The target was Polya polymerase from Eubacteriales.

Target sequence: MKVSNIKDIEKFFEVVDSCSGKVELVTGEGDRLNLKSKLSQYVSLANIFSGGEIPELEIVAYEKEDIDKLLSFMING

Starting antibody Fv, numbered sequentially along each chain: VH: EVQLQESGPSLVKPSQTLSLTCSVTGDSIRGDQVSWIRKFPGNKLEYMGYILGNGNTLYHPSLKSRISITRDTSKNQHYLQLSSVTTEDTATYYCANVLLEYWGEGTLVTVSA VL: DIVLTQSPATLSVTPGDSVSLSCRASQSIGEVLHWYQQKSHESPRLLIKYADELESGIPSRFSGSGSGTDFTLSINSVETEDFGMYFCQQEDDPLVTFGGGTKLEIK

Here is the predicted structure of the unmutated complex.
Amino acid sequence: MKVSNIKDIEKFFEVVDSCSGKVELVTGEGDRLNLKSKLSQYVSLANIFSGGEIPELEIVAYEKEDIDKLLSFMING
Amino acid sequence: EVQLQESGPSLVKPSQTLSLTCSVTGDSIRGDQVSWIRKFPGNKLEYMGYILGNGNTLYHPSLKSRISITRDTSKNQHYLQLSSVTTEDTATYYCANVLLEYWGEGTLVTVSA
Amino acid sequence: DIVLTQSPATLSVTPGDSVSLSCRASQSIGEVLHWYQQKSHESPRLLIKYADELESGIPSRFSGSGSGTDFTLSINSVETEDFGMYFCQQEDDPLVTFGGGTKLEIK
Repeated sequence: MKVSNIKDIEKFFEVVDSCSGKVELVTGEGDRLNLKSKLSQYVSLANIFSGGEIPELEIVAYEKEDIDKLLSFMING
Repeated sequence: EVQLQESGPSLVKPSQTLSLTCSVTGDSIRGDQVSWIRKFPGNKLEYMGYILGNGNTLYHPSLKSRISITRDTSKNQHYLQLSSVTTEDTATYYCANVLLEYWGEGTLVTVSA
Repeated sequence: DIVLTQSPATLSVTPGDSVSLSCRASQSIGEVLHWYQQKSHESPRLLIKYADELESGIPSRFSGSGSGTDFTLSINSVETEDFGMYFCQQEDDPLVTFGGGTKLEIK
């Protein structure tokens, strides 16, 4: 799913942490960051979320329950 | 497509500060975030720490009192300083991008009187 | 600290043998475990990421499996270029740790 304007980054990562399967963040350069890795979360915070503007990002999940959690966050958040 | 290369002295005396430079070429975005790793005689790897794009650092707890990782983004260079070295700090030192996908060639640093 | 225990410490085999290397984590790390090969006088080379994802350019005789605390690197029909050190590495915690390594050597 393509996402912009994530306003509550801390809550976003809490949702990711609750997912049972792989959750990837895909950059415009095609790089994939597996957000189940805490190191990758810290890398994404430092490079993607800390710049003040949040670019359009692609979030990919592979388990149906995880997709539903992420969609619910994006709708409610 | 990030290339990293370590440089610095190959011999350091005990109690001195070990200072190494990591020069990064290629993808400058990935080059802002570097990890330092060392391999001891006996083939044991130790993760030393990182610096992220926002300047945040993490250091191995056993090194925290002696280690400093810094960078100069205008030069695409990162620096490792390890103070008060002993012979137990003899190792091959590597820099790598923070996710450990691309590694430098490594540089052997010997600590000897 | 998350401790990774690799076994065996040394594995002596003949080219053509199939082998399995073990990595055990002190706590569950999901699938956030990577495998590296290091030959003499070379830098570590990433083989497998996230337990079972083969890195581009790595021969298909390498494979990985496991989740939680128990992980396995398998080499189907070892070739002469495969001898060297193998390390597992976790990044489920930002403080990265490595296993102690397994030396794969010719019998």

All structures and outcomes here were computed, and none was checked by experiment.

Step 1 was VH L52F + VH L99V + VL E91D, which sharply reduced predicted binding relative to the start. Originally, VH L52 lay against target Y42 and A46, VH L99 covered target L39 and V43, and VL E91 hydrogen-bonded to target S37. The variant could not be placed reliably, so its contacts offered no explanation.

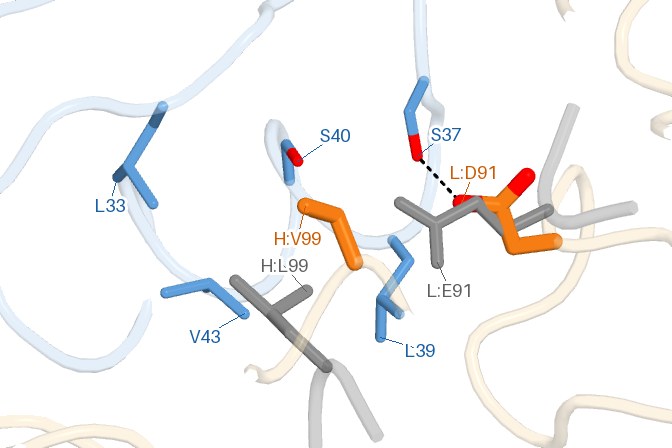
VL E91D and VH L99V near target S37, L39 and V43, with old side chains gray, new ones orange and target residues blue. Throughout, dashed lines are the polar contacts of just the one model drawn; only those that persist from model to model count as bonds in the text.

Step 2, VH G31R + VH G53S + VL D92Y, was expected to bind more strongly than the start. VH G53 had only grazed target A46 and N47, whereas serine hydrogen-bonded to N47 and the A46 backbone. VH R31 found no steady partner, and VL Y92 brushed target K36 and K38 as the aspartate had. The serine hydroxyl seemed the likeliest contributor, though it was not tested alone. All three substitutions were kept.

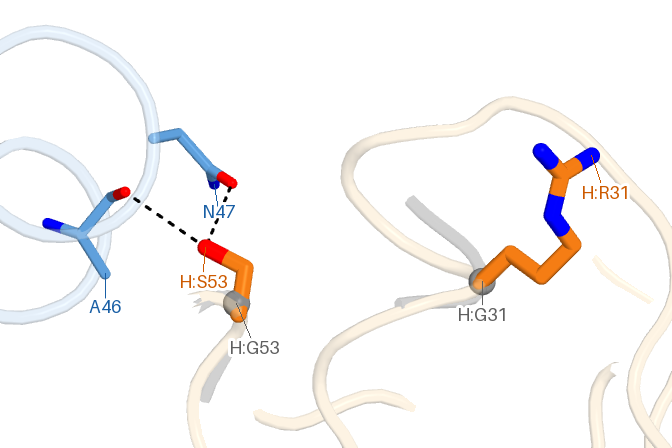
VH G53S and VH G31R with target A46 and N47.

Step 3, VH Y50G + VH S53D + VH N54Y: essentially no predicted change from the best design so far. Glycine gave up the ring's contact with target L39, and aspartate traded the serine's hydrogen bonds for packing against target A46. In possible compensation, VH Y54 reached target S50, VH I29 met target E29 and D31, and VH L58 met target Y42. The variant was not kept.

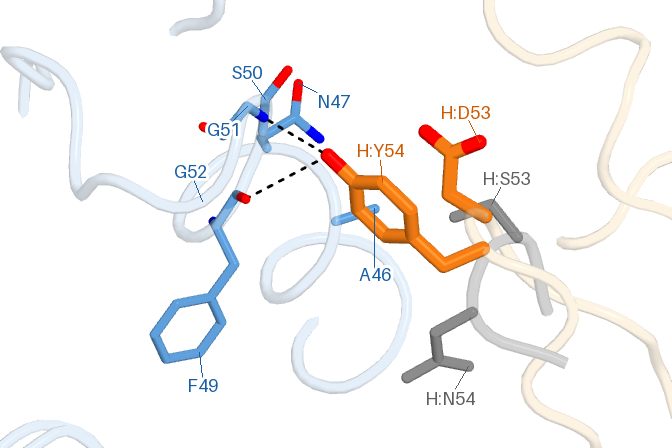
VH N54Y and VH S53D near target A46, N47 and S50.

In step 4, VH R30Y + VH L52A + VH L99N greatly weakened modelled binding. VH R30 had only skimmed target D31, but the leucines had covered target L39, Y42 and A46. No dependable pose emerged, so lost hydrophobic packing was only a plausible cause.

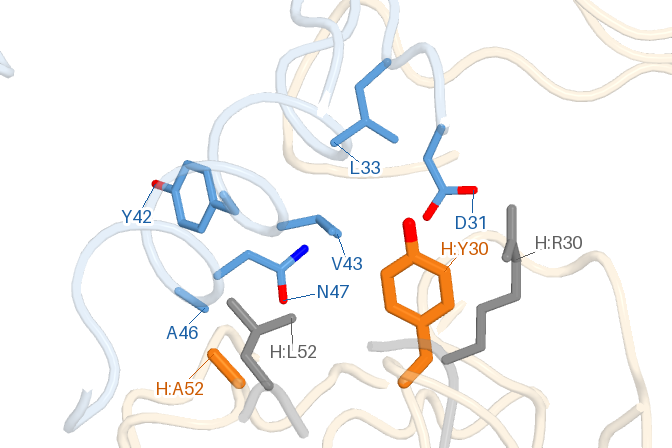
VH L52A and VH R30Y with target D31, Y42 and A46.

Step 5, VH I29Y + VL E91L + VL V96A, was predicted to bind more weakly than the best design so far. VL L91 retained a backbone hydrogen bond to target S37 and contact with L39, but its side chain could not accept a hydrogen bond as glutamate had. VL A96 lost a light touch on target L39, and VH Y29 stayed peripheral. Removing the carboxylate may have been the main cost.

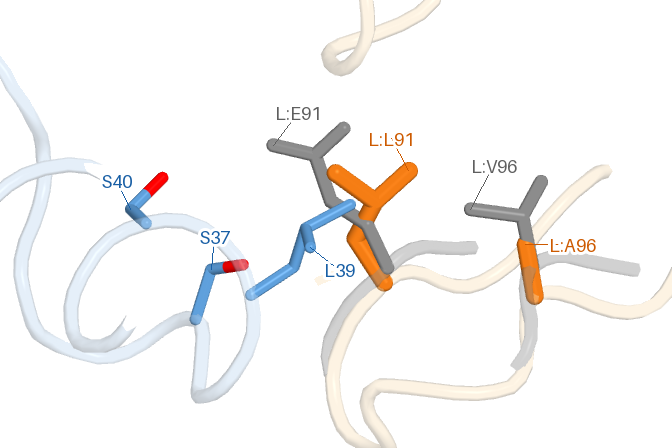
VL E91L and VL V96A beside target S37, L39 and S40.

Step 6, VH Y50V + VH S53M + VH N54L: a large computed regression. Valine did not reach target L39, methionine rested on target A46 without the serine's hydrogen bonds, and leucine left A46 to graze target F49. VH L52 also lost target A46. New packing of VH L58 on target Y42 and VH V98 on target V43 apparently could not compensate.

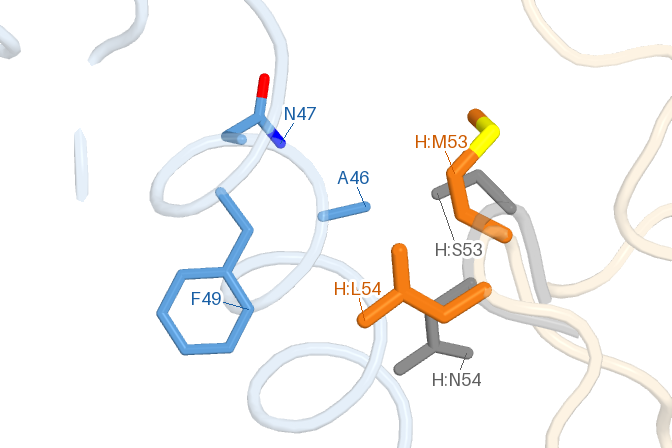
VH S53M and VH N54L near target A46, N47 and F49.

In step 7, VH I29Q + VH N54W + VH V98Y cut predicted binding severely. VH N54 had rested against target A46, while VH I29 lightly touched target E29 and N47, and VH V98 grazed target L39 and V43. The big rings may have crowded the target helix, but there was no trustworthy pose to confirm it.

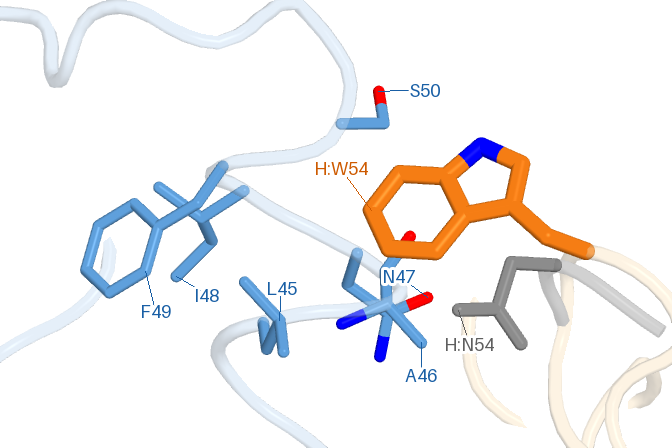
VH N54W, laid onto the earlier design's pose, near target A46, N47 and F49.

Step 8, VH L99A + VL Y50H, was expected to bind less well than the best design so far. Alanine lost the leucine's contact with target L39, and histidine kept target N34 but not S37. Both side chains were smaller, so thinner packing at either site could have been responsible.

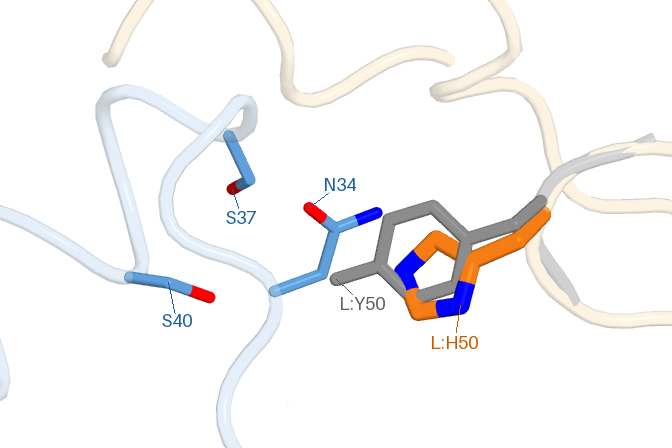
VL Y50H with target N34, S37 and S40.

Step 9, VH L52N + VH N54G + VL E53N: a steep drop in predicted binding. The original VH residues had together covered target Y42 and A46, and VL E53 had formed a salt bridge with target K22, which neutral asparagine cannot do. Without a reliable pose, the cause remained open.

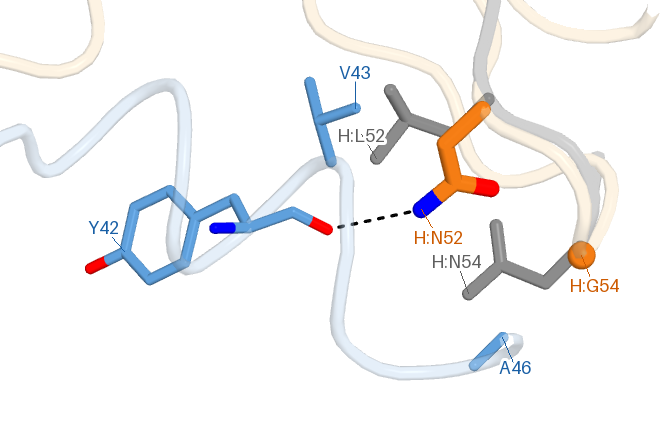
VH L52N and VH N54G near target Y42, V43 and A46.

In step 10, VH L52T + VL E91D + VL P94D improved predicted binding. VL D91 preserved the glutamate's contacts with target S37, K38 and L39 and added a hydrogen bond to the L39 backbone. VL D94 replaced proline's packing on target K38 and Y42 with a hydrogen bond to Y42. VH T52 kept target A46 but released Y42, which VH Y50 picked up. VH V98 and VH L99 also gained packing on target V43 and S40, respectively.

A short carboxylate suits the exposed backbone amides near the start of a helix, and may have let the surfaces settle closer. However, VL E91D had also been part of step 1, so it was no guarantee of a gain. All three substitutions were carried forward.

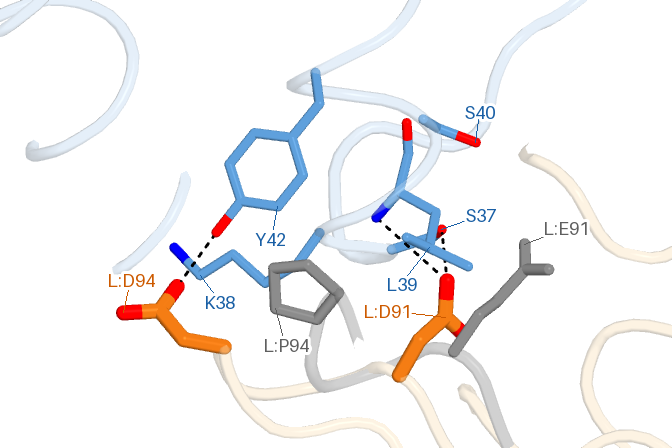
VL E91D and VL P94D with target S37, K38, L39 and Y42.

Step 11, VH I29V + VH L58D + VH L100K, was modelled as binding more weakly than the new best design so far. VH D58 lost target Y42, VH K100 only skimmed target L39, and VH V29 remained marginal. VH L99 also came off target S40 and V43. Putting charges in place of packed leucines probably outweighed a salt bridge gained between VH R30 and target D31.

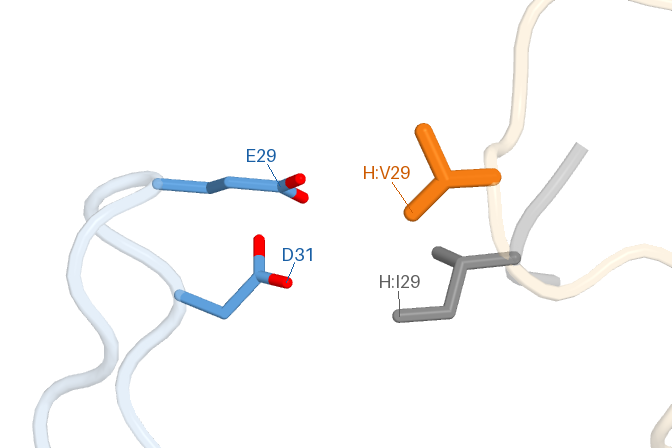
VH I29V near target E29 and D31, with the old binder laid onto the new pose.

Step 12, VH S53A + VH L99K: a major predicted setback. Alanine touched target A46 but could not hydrogen-bond to N47. Lysine left the leucine's site on target L39, S40 and V43 for L33, while VH V98 and VL V96 both lost target L39. That nonpolar patch likely accommodated a charge poorly, though the missing hydroxyl may also have mattered.

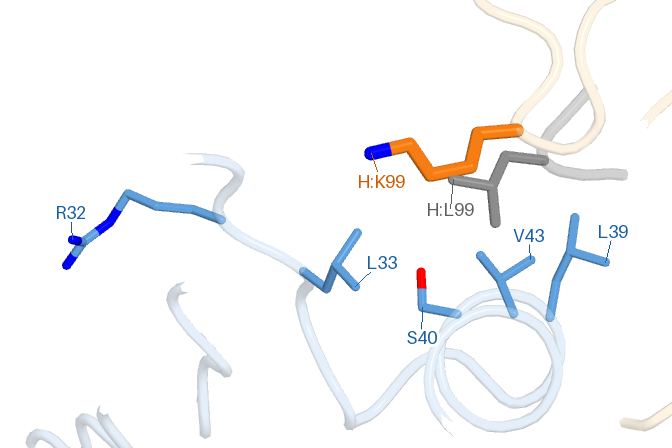
VH L99K with target L33, L39, S40 and V43.

In step 13, VH Y50I + VH T52Q + VL Y50N did essentially nothing to computed binding. VH I50 lost target L39 and Y42, but VH Q52 moved from target A46 onto Y42. VL N50 gave up target S37 and S40 while hydrogen-bonding to target N34, as did VL E31. VH S53 and VH N54 lost their holds on target N47 and A46. Gains and losses seemed to cancel, and nothing was kept.

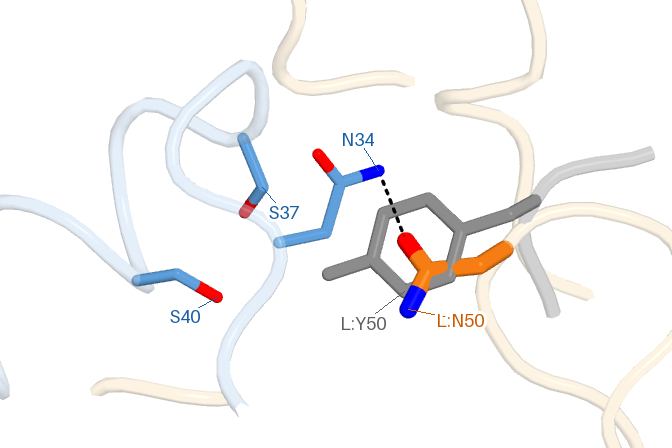
VL Y50N beside target N34, S37 and S40.

Step 14, VH V98F + VL D91S, was predicted to bind far more weakly than the best design so far. The valine had fitted against target L39 and V43, and the aspartate had hydrogen-bonded along target S37 to L39. Crowding or a broken polar network could have explained this, but the variant's placement was too uncertain to tell.

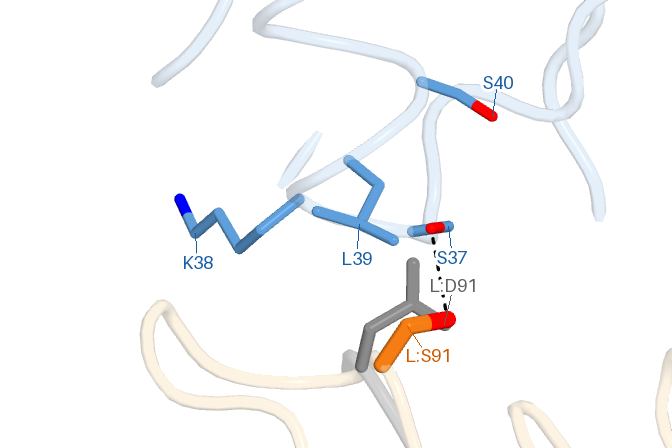
VL D91S with target S37, K38, L39 and S40.

Step 15, VH S53R + VL D94W: a regression in modelled binding. Arginine kept the hydrogen bond to target N47, reached S50 and formed a salt bridge with E29, while tryptophan lay against target Y42 without a hydrogen bond. Meanwhile, VH V98, VH L99 and VL D91 lost packing on target L39, S40 and S37, respectively. The larger residues may have gained contacts at the rim while loosening the centre.

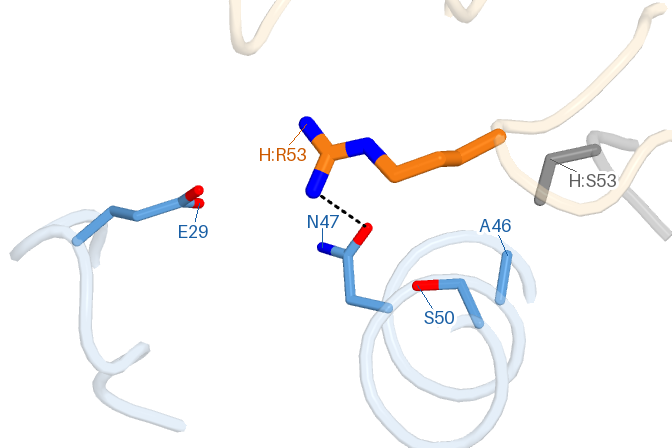
VH S53R near target E29, N47 and S50.

In step 16, VH Y50D + VL D94S reduced expected binding. VH D50 hydrogen-bonded to target Y42 but lost L39, and VL S94 left target Y42 and merely brushed K38. The same central packing loosened as in step 15, which apparently outweighed new hydrogen bonds from VH Q33 and VH S53 to target N47 and A46.

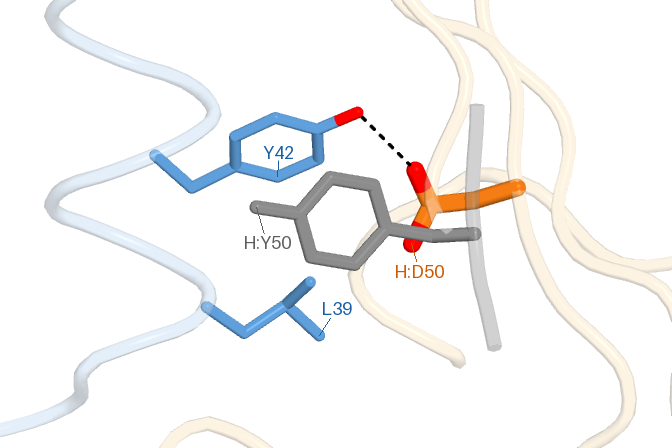
VH Y50D with target L39 and Y42.

Step 17, VH Y50F + VL D93S, was predicted to bind more strongly than the best design so far. Phenylalanine covered target L39 and Y42 as tyrosine had, suggesting the hydroxyl was dispensable, and serine grazed target K38 as aspartate had. These unchanged contacts did not explain the gain. Both substitutions were kept.

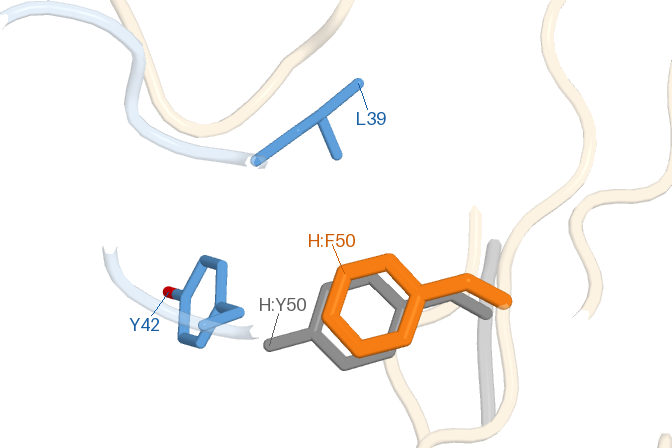
VH Y50F with target L39 and Y42.

The best design overall came from step 17 and carried VH G31R + Y50F + L52T + G53S with VL E91D + D92Y + D93S + P94D. Its predicted binding was far better than the start's, with moderate confidence in the modelled interface.

Final sequence: VH: EVQLQESGPSLVKPSQTLSLTCSVTGDSIRRDQVSWIRKFPGNKLEYMGFITSNGNTLYHPSLKSRISITRDTSKNQHYLQLSSVTTEDTATYYCANVLLEYWGEGTLVTVSA VL: DIVLTQSPATLSVTPGDSVSLSCRASQSIGEVLHWYQQKSHESPRLLIKYADELESGIPSRFSGSGSGTDFTLSINSVETEDFGMYFCQQDYSDLVTFGGGTKLEIK

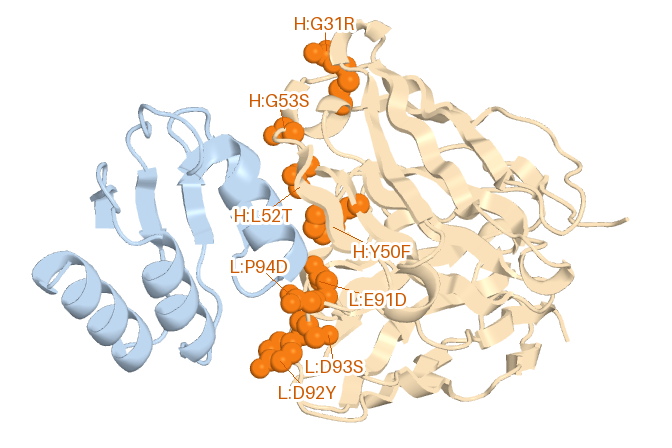
The final complex, with the target pale blue, the binder pale orange and side chains that differ from the start as orange spheres.

The predictions favored nonpolar cover for target L39 and V43, supplied by VH V98, VH L99 and VH L100, with VL V96 and VH F50 also meeting L39. Around that patch they favored short polar side chains: aspartate at VL 91 for target S37 to L39, aspartate at VL 94 for target Y42, and serine at VH 53 for target N47. VH T52 and VH N54 lay against target A46, VL Y50 and VL V32 flanked target S37, and VL E53 paired with target K22. The ring at VH 50 could be lost without a net cost in some combinations where other residues picked up target Y42.

Because substitutions always came in groups, the warnings for single positions remained inferences. The predictions went against variants that shortened VH L99 or made it polar, charged VH 58 and VH 100, put an aromatic at VH 98, removed the acid at VL 91, or placed a long side chain at VH 53. They favored keeping the packing around target L39 over adding salt bridges at the edge.